Substitutions in a minibinder against anaerobic ribonucleoside-triphosphate reductase activating protein

The target was the anaerobic ribonucleoside-triphosphate reductase activating protein of Enterocloster bolteae.

Target sequence: MLLFHDAGVSVEGVPGHKTLCFYLTGCLNHCKNCHYPELRDSKYGECLKDKFYHIVELYIDYISCVAFMGEGTIQDRDELISYAKYVQDRGLKNCLYCGRNVRIEEWMSVFDYIKTGAYIEKAGPLTKSGTNQRMFYKDGSSYVDITYRFWNA

Starting binder sequence: QTASELVKEVLAIIYREARKAGLRPADYLDVPEGARRIRRLVERRLARVSNPEARRRGLRFLPFLLGDPSDEPVRVYRQ

The two are predicted to dock like this:
């Protein structure tokens, strides 16, 4: 099941949107030495299922997008997809912030916006043109790289 | 008064004023007159907040509602 440790709002995380962000916890990236305990386990945080719908509905009249900061584990995939579909059914855009250096995967196709790439200090954040990270927007049936929208601010 | 309760009060102010104008809350905030009125009402409400943490949270939440840039996301669940 998906866990989250906080929620936030931002106008800068998804270009052109007032976005409600859920900060997910997930165990995929800390399994090597998961003995740095306050950051390590997939059980850190609260069950997103218990809070997600209430929090979205509280802010629904003030936002245009919901973003998931992280992706949980593979076992959480169907749950995450169900939330992304709920967001769309409510008339909002959705976004995935994926921290892996991967191409867009088939399961991600439910997302209107997808950020890929790990943060690499030498390359800089999304707001710097040297970044390895990419933001994509689903335009019809294909994803278009819109990362440049972060650099014009 | 907690920061979470203050955020809900701010949302209620916006909802009330938008309804008076016959607009959805997001649409009201996009009209310059609506944005100015909400800023005044929320700032007046924040001035009466005795809890410094709640007041600080409210001051950071208002720019988000108005679409103003911010250095970092405004946390709205914890604290």
């Amino acid at each position: 099941m998906l866990l989250f440790h906080d929620a936030g709002v931002s106008v800068e995380g998804v270009p052109g949107h007032k976005t409600l962000c859920f900060y997910l916890t997930g165990c995929l990236n800390h399994c090597k030495n998961c003995h740095y305990p306050e950051l390590r386990d997939s059980k850190y945080g609260e069950c997103l299922k218990d809070k997600f719908y209430h929090i979205v509905e509280l802010y629904i009249d003030y936002i245009s997008c919901v973003a998931f900061m992280g992706e949980g584990t593979i076992q959480d995939r169907d749950e995450l997809i169900s939330y992304a579909k709920y967001v769309q059914d409510r008339g909002l855009k959705n976004c995935l912030y994926c921290g892996r250096n991967v191409r867009i995967e088939e399961w991600m196709s439910v997302f209107d916006y997808i950020k890929t790439g790990a943060y690499i200090e030498k390359a800089g954040p999304l707001t710097k043109s040297g970044t390895n990270q990419r933001m994509f927007y689903k335009d019809g049936s294909s994803y278009v790289d819109i990362t440049y929208r972060f650099w014009n601010a | 008064q907690t920061a979470s309760e203050l955020v809900k009060e701010v949302l209620a102010i916006i909802y009330r004023e938008a309804r008076k104008a016959g607009l959805r809350p997001a649409d009201y905030l996009d009209v310059p007159e609506g944005a100015r009125r909400i800023r005044r009402l929320v700032e007046r409400r924040l001035a009466r907040v005795s809890n410094p943490e709640a007041r600080r949270r409210g001051l950071r939440f208002l720019p988000f509602l108005l679409g103003d840039p911010s250095d970092e996301p405004v946390r709205v669940y914890r604290q």

All structures and effects on binding described here were computed, and none was measured.

The first mutant, F64R, was predicted to be harmful relative to the starting design, which remained the baseline. F64, in the binder's fourth helix, lay against target V9, S10, V11 and K18. With arginine there, the model could not place the binder reliably. Two valines make a poor setting for a charge, and the nearby lysine carries the same sign as arginine, so both lost nonpolar packing and repulsion may have contributed.

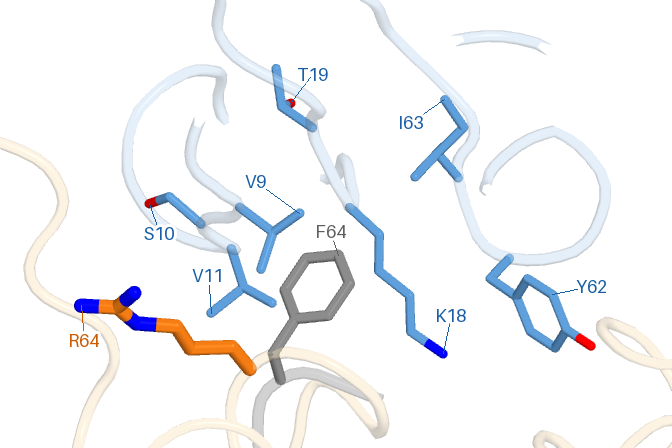
F64R overlaid on the baseline pose, with the old side chain in gray, the new one in orange and target residues, including V9, S10, V11 and K18, in blue. Only one of the repeated predictions is pictured each time, with dashes for its possible hydrogen bonds; only those that persist from model to model count as bonds in the text.

F61M, in the same helix, made the binder much less likely to bind, by the model, and was dropped. The phenylalanine had touched both V9 in a target strand and Y59 in a target helix, and the mutant had no dependable docked structure. Methionine is also hydrophobic, which suggests that this site depended on the flat, rigid shape of the ring as well as on its nonpolar character.

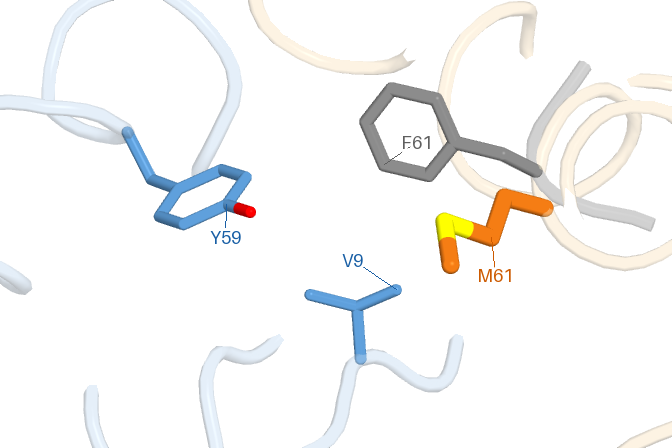
F61M superimposed on the baseline pose, beside target V9 and Y59.

In the binder's second helix, P25R was predicted to be very harmful. Proline had rested on target D61 and Y62, both in a loop. Although arginine could in principle pair with the aspartate, no convincing complex emerged, and the baseline kept its proline. A long, charged side chain may have been hard to accommodate where a compact ring had sat.

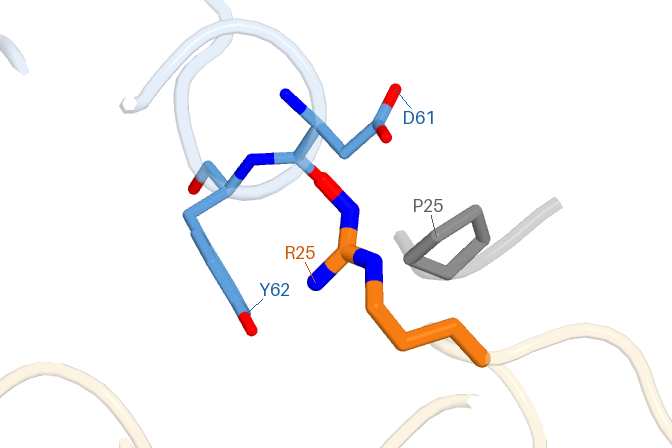
P25R with target D61 and Y62.

The P73L mutant was also far less likely to bind, by the model, and was set aside. P73 belonged to the binder's C-terminal loop and contacted target S10, just ahead of the stretch where binder V74 and V76 formed backbone hydrogen bonds with target V9 and A7. Leucine left the binder's placement uncertain. Proline restricts the backbone, so it may have held this stretch in a shape ready to pair with the target strand.

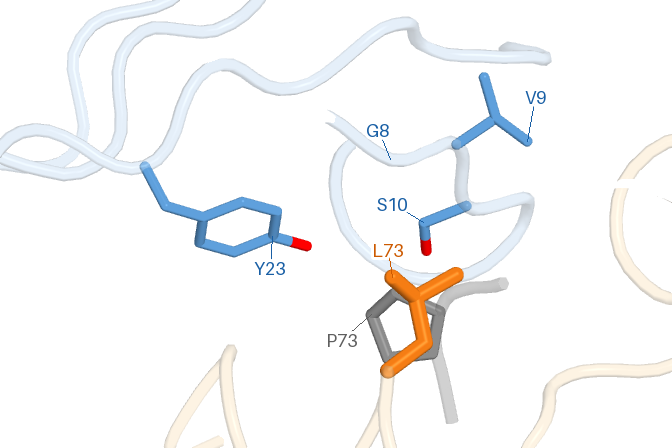
P73L near target G8, V9, S10 and Y23.

P25H was predicted to be harmless but brought no gain, so the baseline did not change. Histidine lay against target D61 and Y62 as proline had, while a hydrogen bond from the backbone of binder L11 to target Y62 disappeared without evident cost. Position 25 therefore did not require proline. Taken with P25R, this suggests that a fairly compact, mostly neutral ring suited the spot better than a long cation.

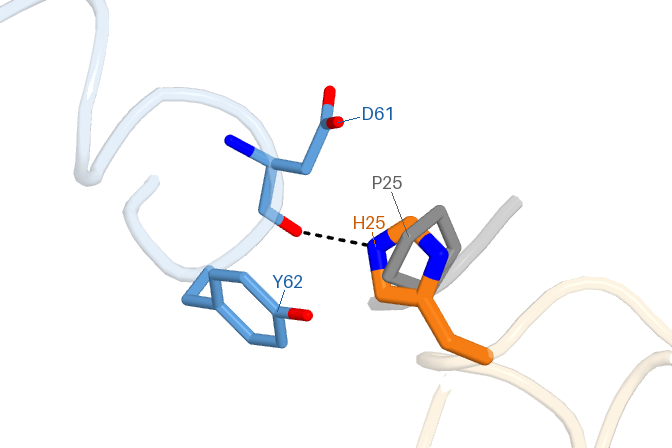
P25H with target D61 and Y62.

D30E, also in the second helix, was predicted to be helpful and became the new baseline. The aspartate had made no consistent contact with the target, whereas glutamate formed a salt bridge with target K18. Both side chains carry the same charge, so the benefit probably came from reach, with one extra methylene bringing the carboxylate within range of the lysine.

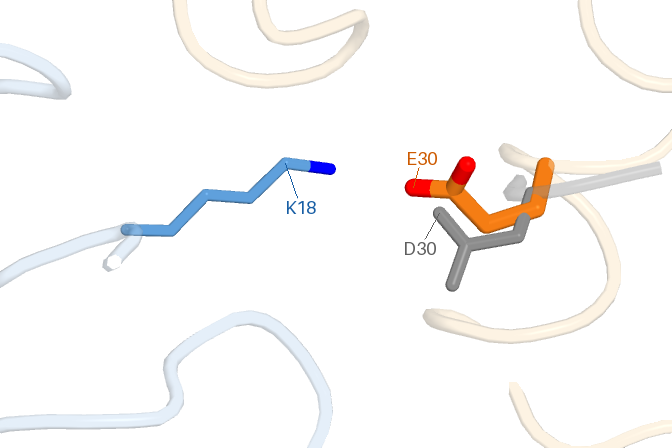
D30E and target K18.

Adding V7I in the first helix made the binder more likely to bind, by the model, and the baseline became V7I/D30E. Valine and isoleucine both leaned on target Y59, and elsewhere binder R78 stopped packing against target H5. With no new partner gained, the contacts did not clearly explain the improvement. Isoleucine may simply have filled the space beside the tyrosine ring more completely.

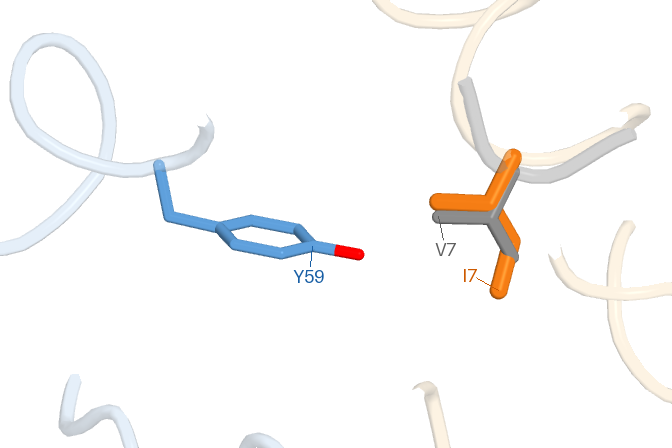
V7I beside target Y59.

Against this baseline, F64D was predicted to be severely harmful and was not kept. It removed the ring that had covered target V9, S10, V11 and K18, and the model found no reliable binding arrangement. A negative charge might seem a match for K18, but aspartate is short and costly to bury beside valines. Since charges of both signs fared badly at position 64, a large nonpolar surface was probably what mattered.

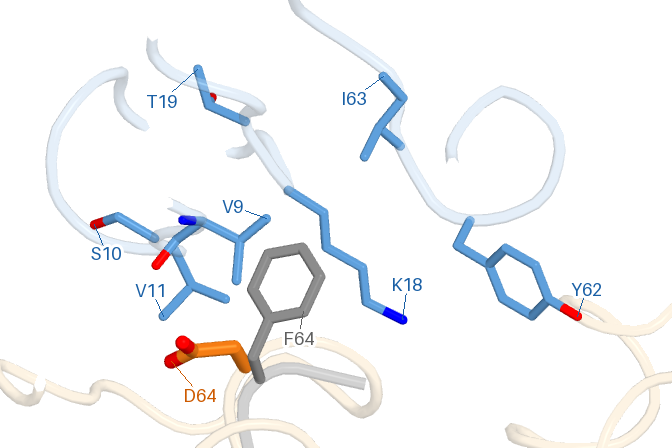
F64D overlaid on the baseline pose, among target residues including V9, S10, V11 and K18.

R78Q, near the binder's C-terminus, left it much less likely to bind, by the model, and arginine was retained. R78 had packed against target D6 and hydrogen-bonded to it through its own backbone, while glutamine made no lasting contact. Binder R75 also lost its packing with target Y23, and binder Y77 its packing with target D6. A new hydrogen bond from the backbone of binder V76 to target Y59 did not compensate. The positive charge may have helped hold the end of the loop against this acidic part of the target.

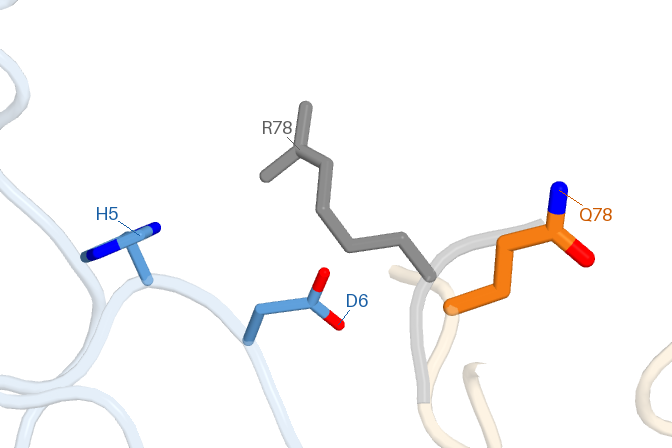
R78Q with target H5 and D6.

One residue earlier, Y77V was predicted to be very harmful and was discarded. The tyrosine had nestled against target F4, D6, A7, E46 and I55, with hydrogen bonds to E46 and K51. The valine mutant yielded no trustworthy complex. Valine is much shorter and has no hydroxyl, so it could presumably neither span the nonpolar surface nor reach the two charged partners.

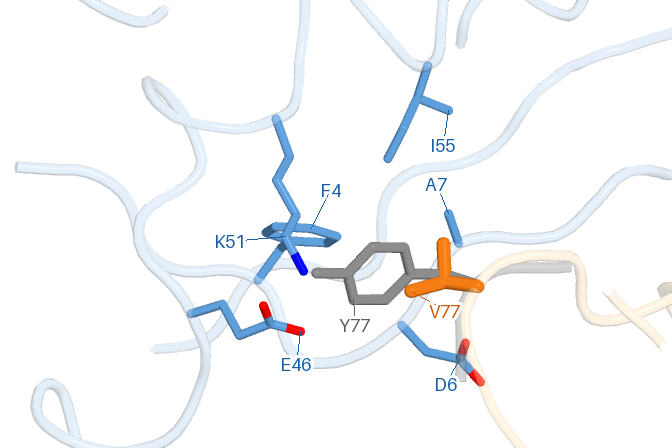
Y77V among target F4, D6, A7, E46, K51 and I55.

By the model, D68Y was far less likely to bind than the baseline, which stayed in place. D68, in the loop after the binder's fourth helix, only grazed target V11, yet with tyrosine the binder could not be docked with any certainty. So slight a contact did not account for the result. The aspartate may have supported the loop's own shape, or the bulky ring may have disturbed it.

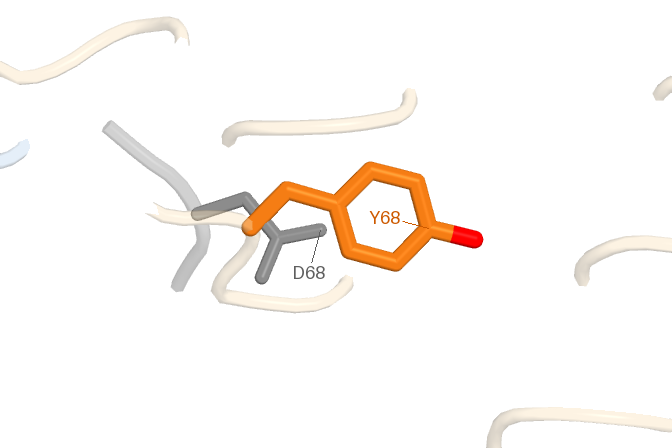
D68Y superimposed on the baseline pose, with no target residue near enough to be drawn.

Y77R was predicted to be highly harmful and was not carried forward. In place of the tyrosine's packing on target F4, D6, A7, E46 and I55 and its hydrogen bonds to E46 and K51, there was no well-defined interface. Arginine has the length that valine lacks and could pair with E46, but it would also bring a positive charge near K51 and the nonpolar F4 and I55. Length and hydrogen bonding capacity were apparently not enough.

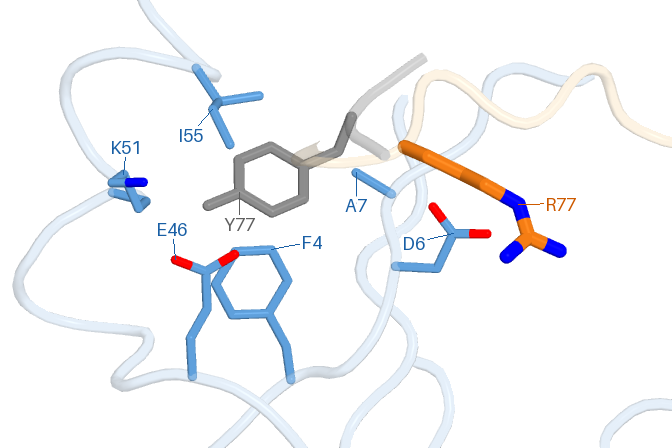
Y77R among target F4, D6, A7, E46, K51 and I55.

In the first helix, Y15R was predicted to be helpful, and the baseline became V7I/Y15R/D30E. The tyrosine had only brushed target Y62. Arginine packed against that residue, hydrogen-bonded to it, and also formed a hydrogen bond to the backbone of target L58. Its flexible stem can lie along an aromatic ring while its tip donates hydrogen bonds, which plausibly let it engage a surface the stiffer tyrosine had largely missed.

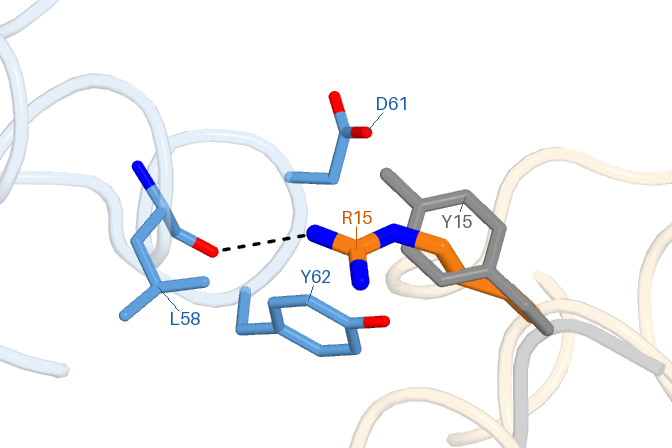
Y15R with target L58, D61 and Y62.

Y77M made the binder less likely to bind, by the model, so tyrosine stayed. Methionine kept the packing on target F4, A7 and I55 and added D6, but lost the contact with E46 and the hydrogen bonds to E46 and K51. Next to it, binder R78 traded its salt bridge with target E46 for one with D6 and lost its backbone hydrogen bond to D6, while binder P73 picked up target Y23. The penalty was milder than those of valine and arginine against their baseline. A long nonpolar side chain thus seemed to do part of the tyrosine's job, with the ring and hydroxyl supplying the rest.

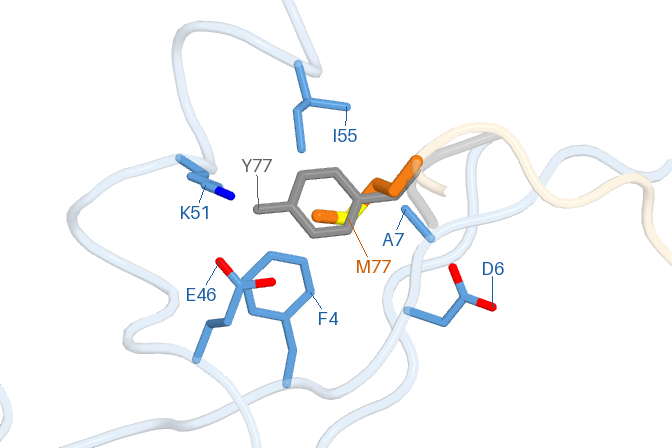
Y77M among target F4, D6, A7, E46, K51 and I55.

R15K was predicted to be harmless, about level with the baseline, and was not adopted. Lysine made only glancing contact with target D61 and Y62, giving up the arginine's packing on Y62 and its hydrogen bonds to Y62 and the L58 backbone. That these could go at no clear cost argues against crediting them for the benefit of Y15R. What the two residues share, a flexible chain with a positive charge near target D61, may have mattered more, as may the removal of the tyrosine.

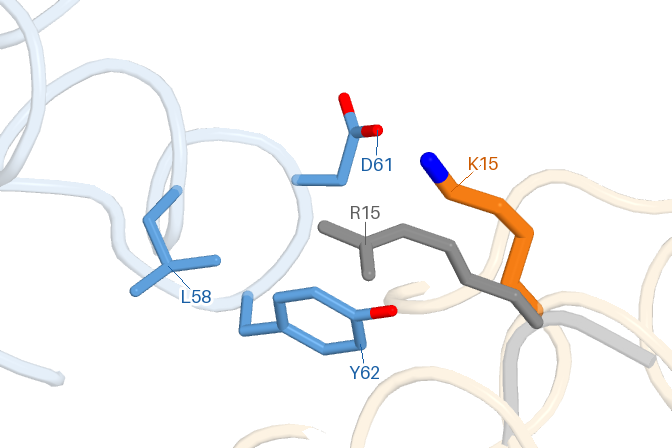
R15K with target L58, D61 and Y62.

V74E, in the C-terminal loop, was predicted to be very harmful and was rejected. The backbone hydrogen bond between binder V74 and target V9 was lost, glutamate found no stable partner, and the binder shifted on the target. Binder P73 and Y77 now lay against target E12, with Y77 hydrogen-bonding to its backbone. In the first helix, binder L11 came away from target Y59, and binder R15 lost its packing and hydrogen bond with target Y62. Valine favors an extended backbone, so replacing it with a charged residue may have undone the strand pairing that set the binder's position.

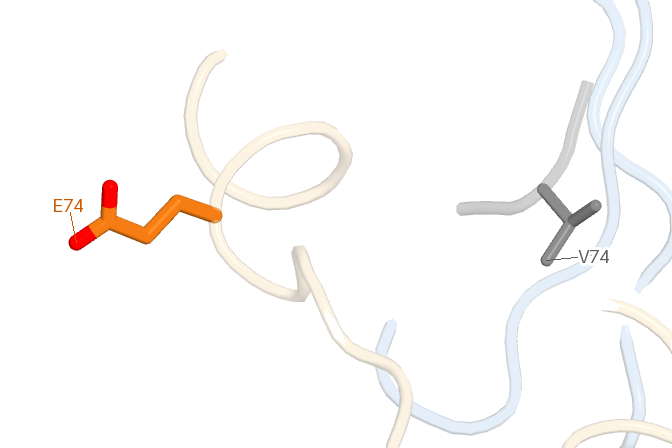
V74E with the baseline binder overlaid on the mutant's pose and no target residue near enough to be drawn.

The best design overall was V7I/Y15R/D30E. By the model, it was far more likely to bind than the starting design, and its interface was predicted with confidence.

Final binder sequence: QTASELIKEVLAIIRREARKAGLRPADYLEVPEGARRIRRLVERRLARVSNPEARRRGLRFLPFLLGDPSDEPVRVYRQ

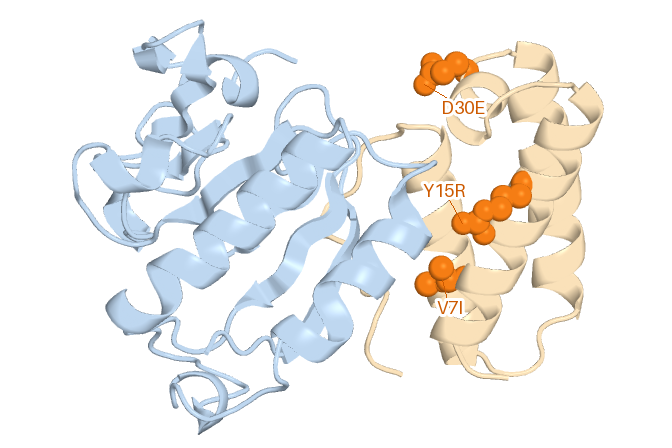
The whole final complex, with the target in pale blue, the binder in pale orange and the side chains of V7I/Y15R/D30E as orange spheres.

The predictions favored a binder that covered target L58, Y59 and Y62 with nonpolar side chains from its first helix, namely I7, L11 and I14, with isoleucine preferred to valine at position 7. They also favored aromatic rings at binder positions 61 and 64, over the target strand around V9. Around this core, the preferred binder residues were an acid at 30 long enough to reach target K18, arginine or lysine at 15, and proline or histidine at 25. Along the target strand, the predictions favored a binder loop with proline at 73, valines at 74 and 76 pairing backbone to backbone with target V9 and A7, a tyrosine at 77 that both packed and hydrogen-bonded, and an arginine at 78 beside target D6 and E46.

The changes to avoid in the binder, by the same predictions, were a charge of either sign at 64, methionine at 61, arginine at 25, leucine at 73, glutamate at 74, glutamine at 78, and valine, arginine or methionine at 77. Tyrosine at 68 was also strongly disfavored, so a loop position with little target contact was not necessarily free to change.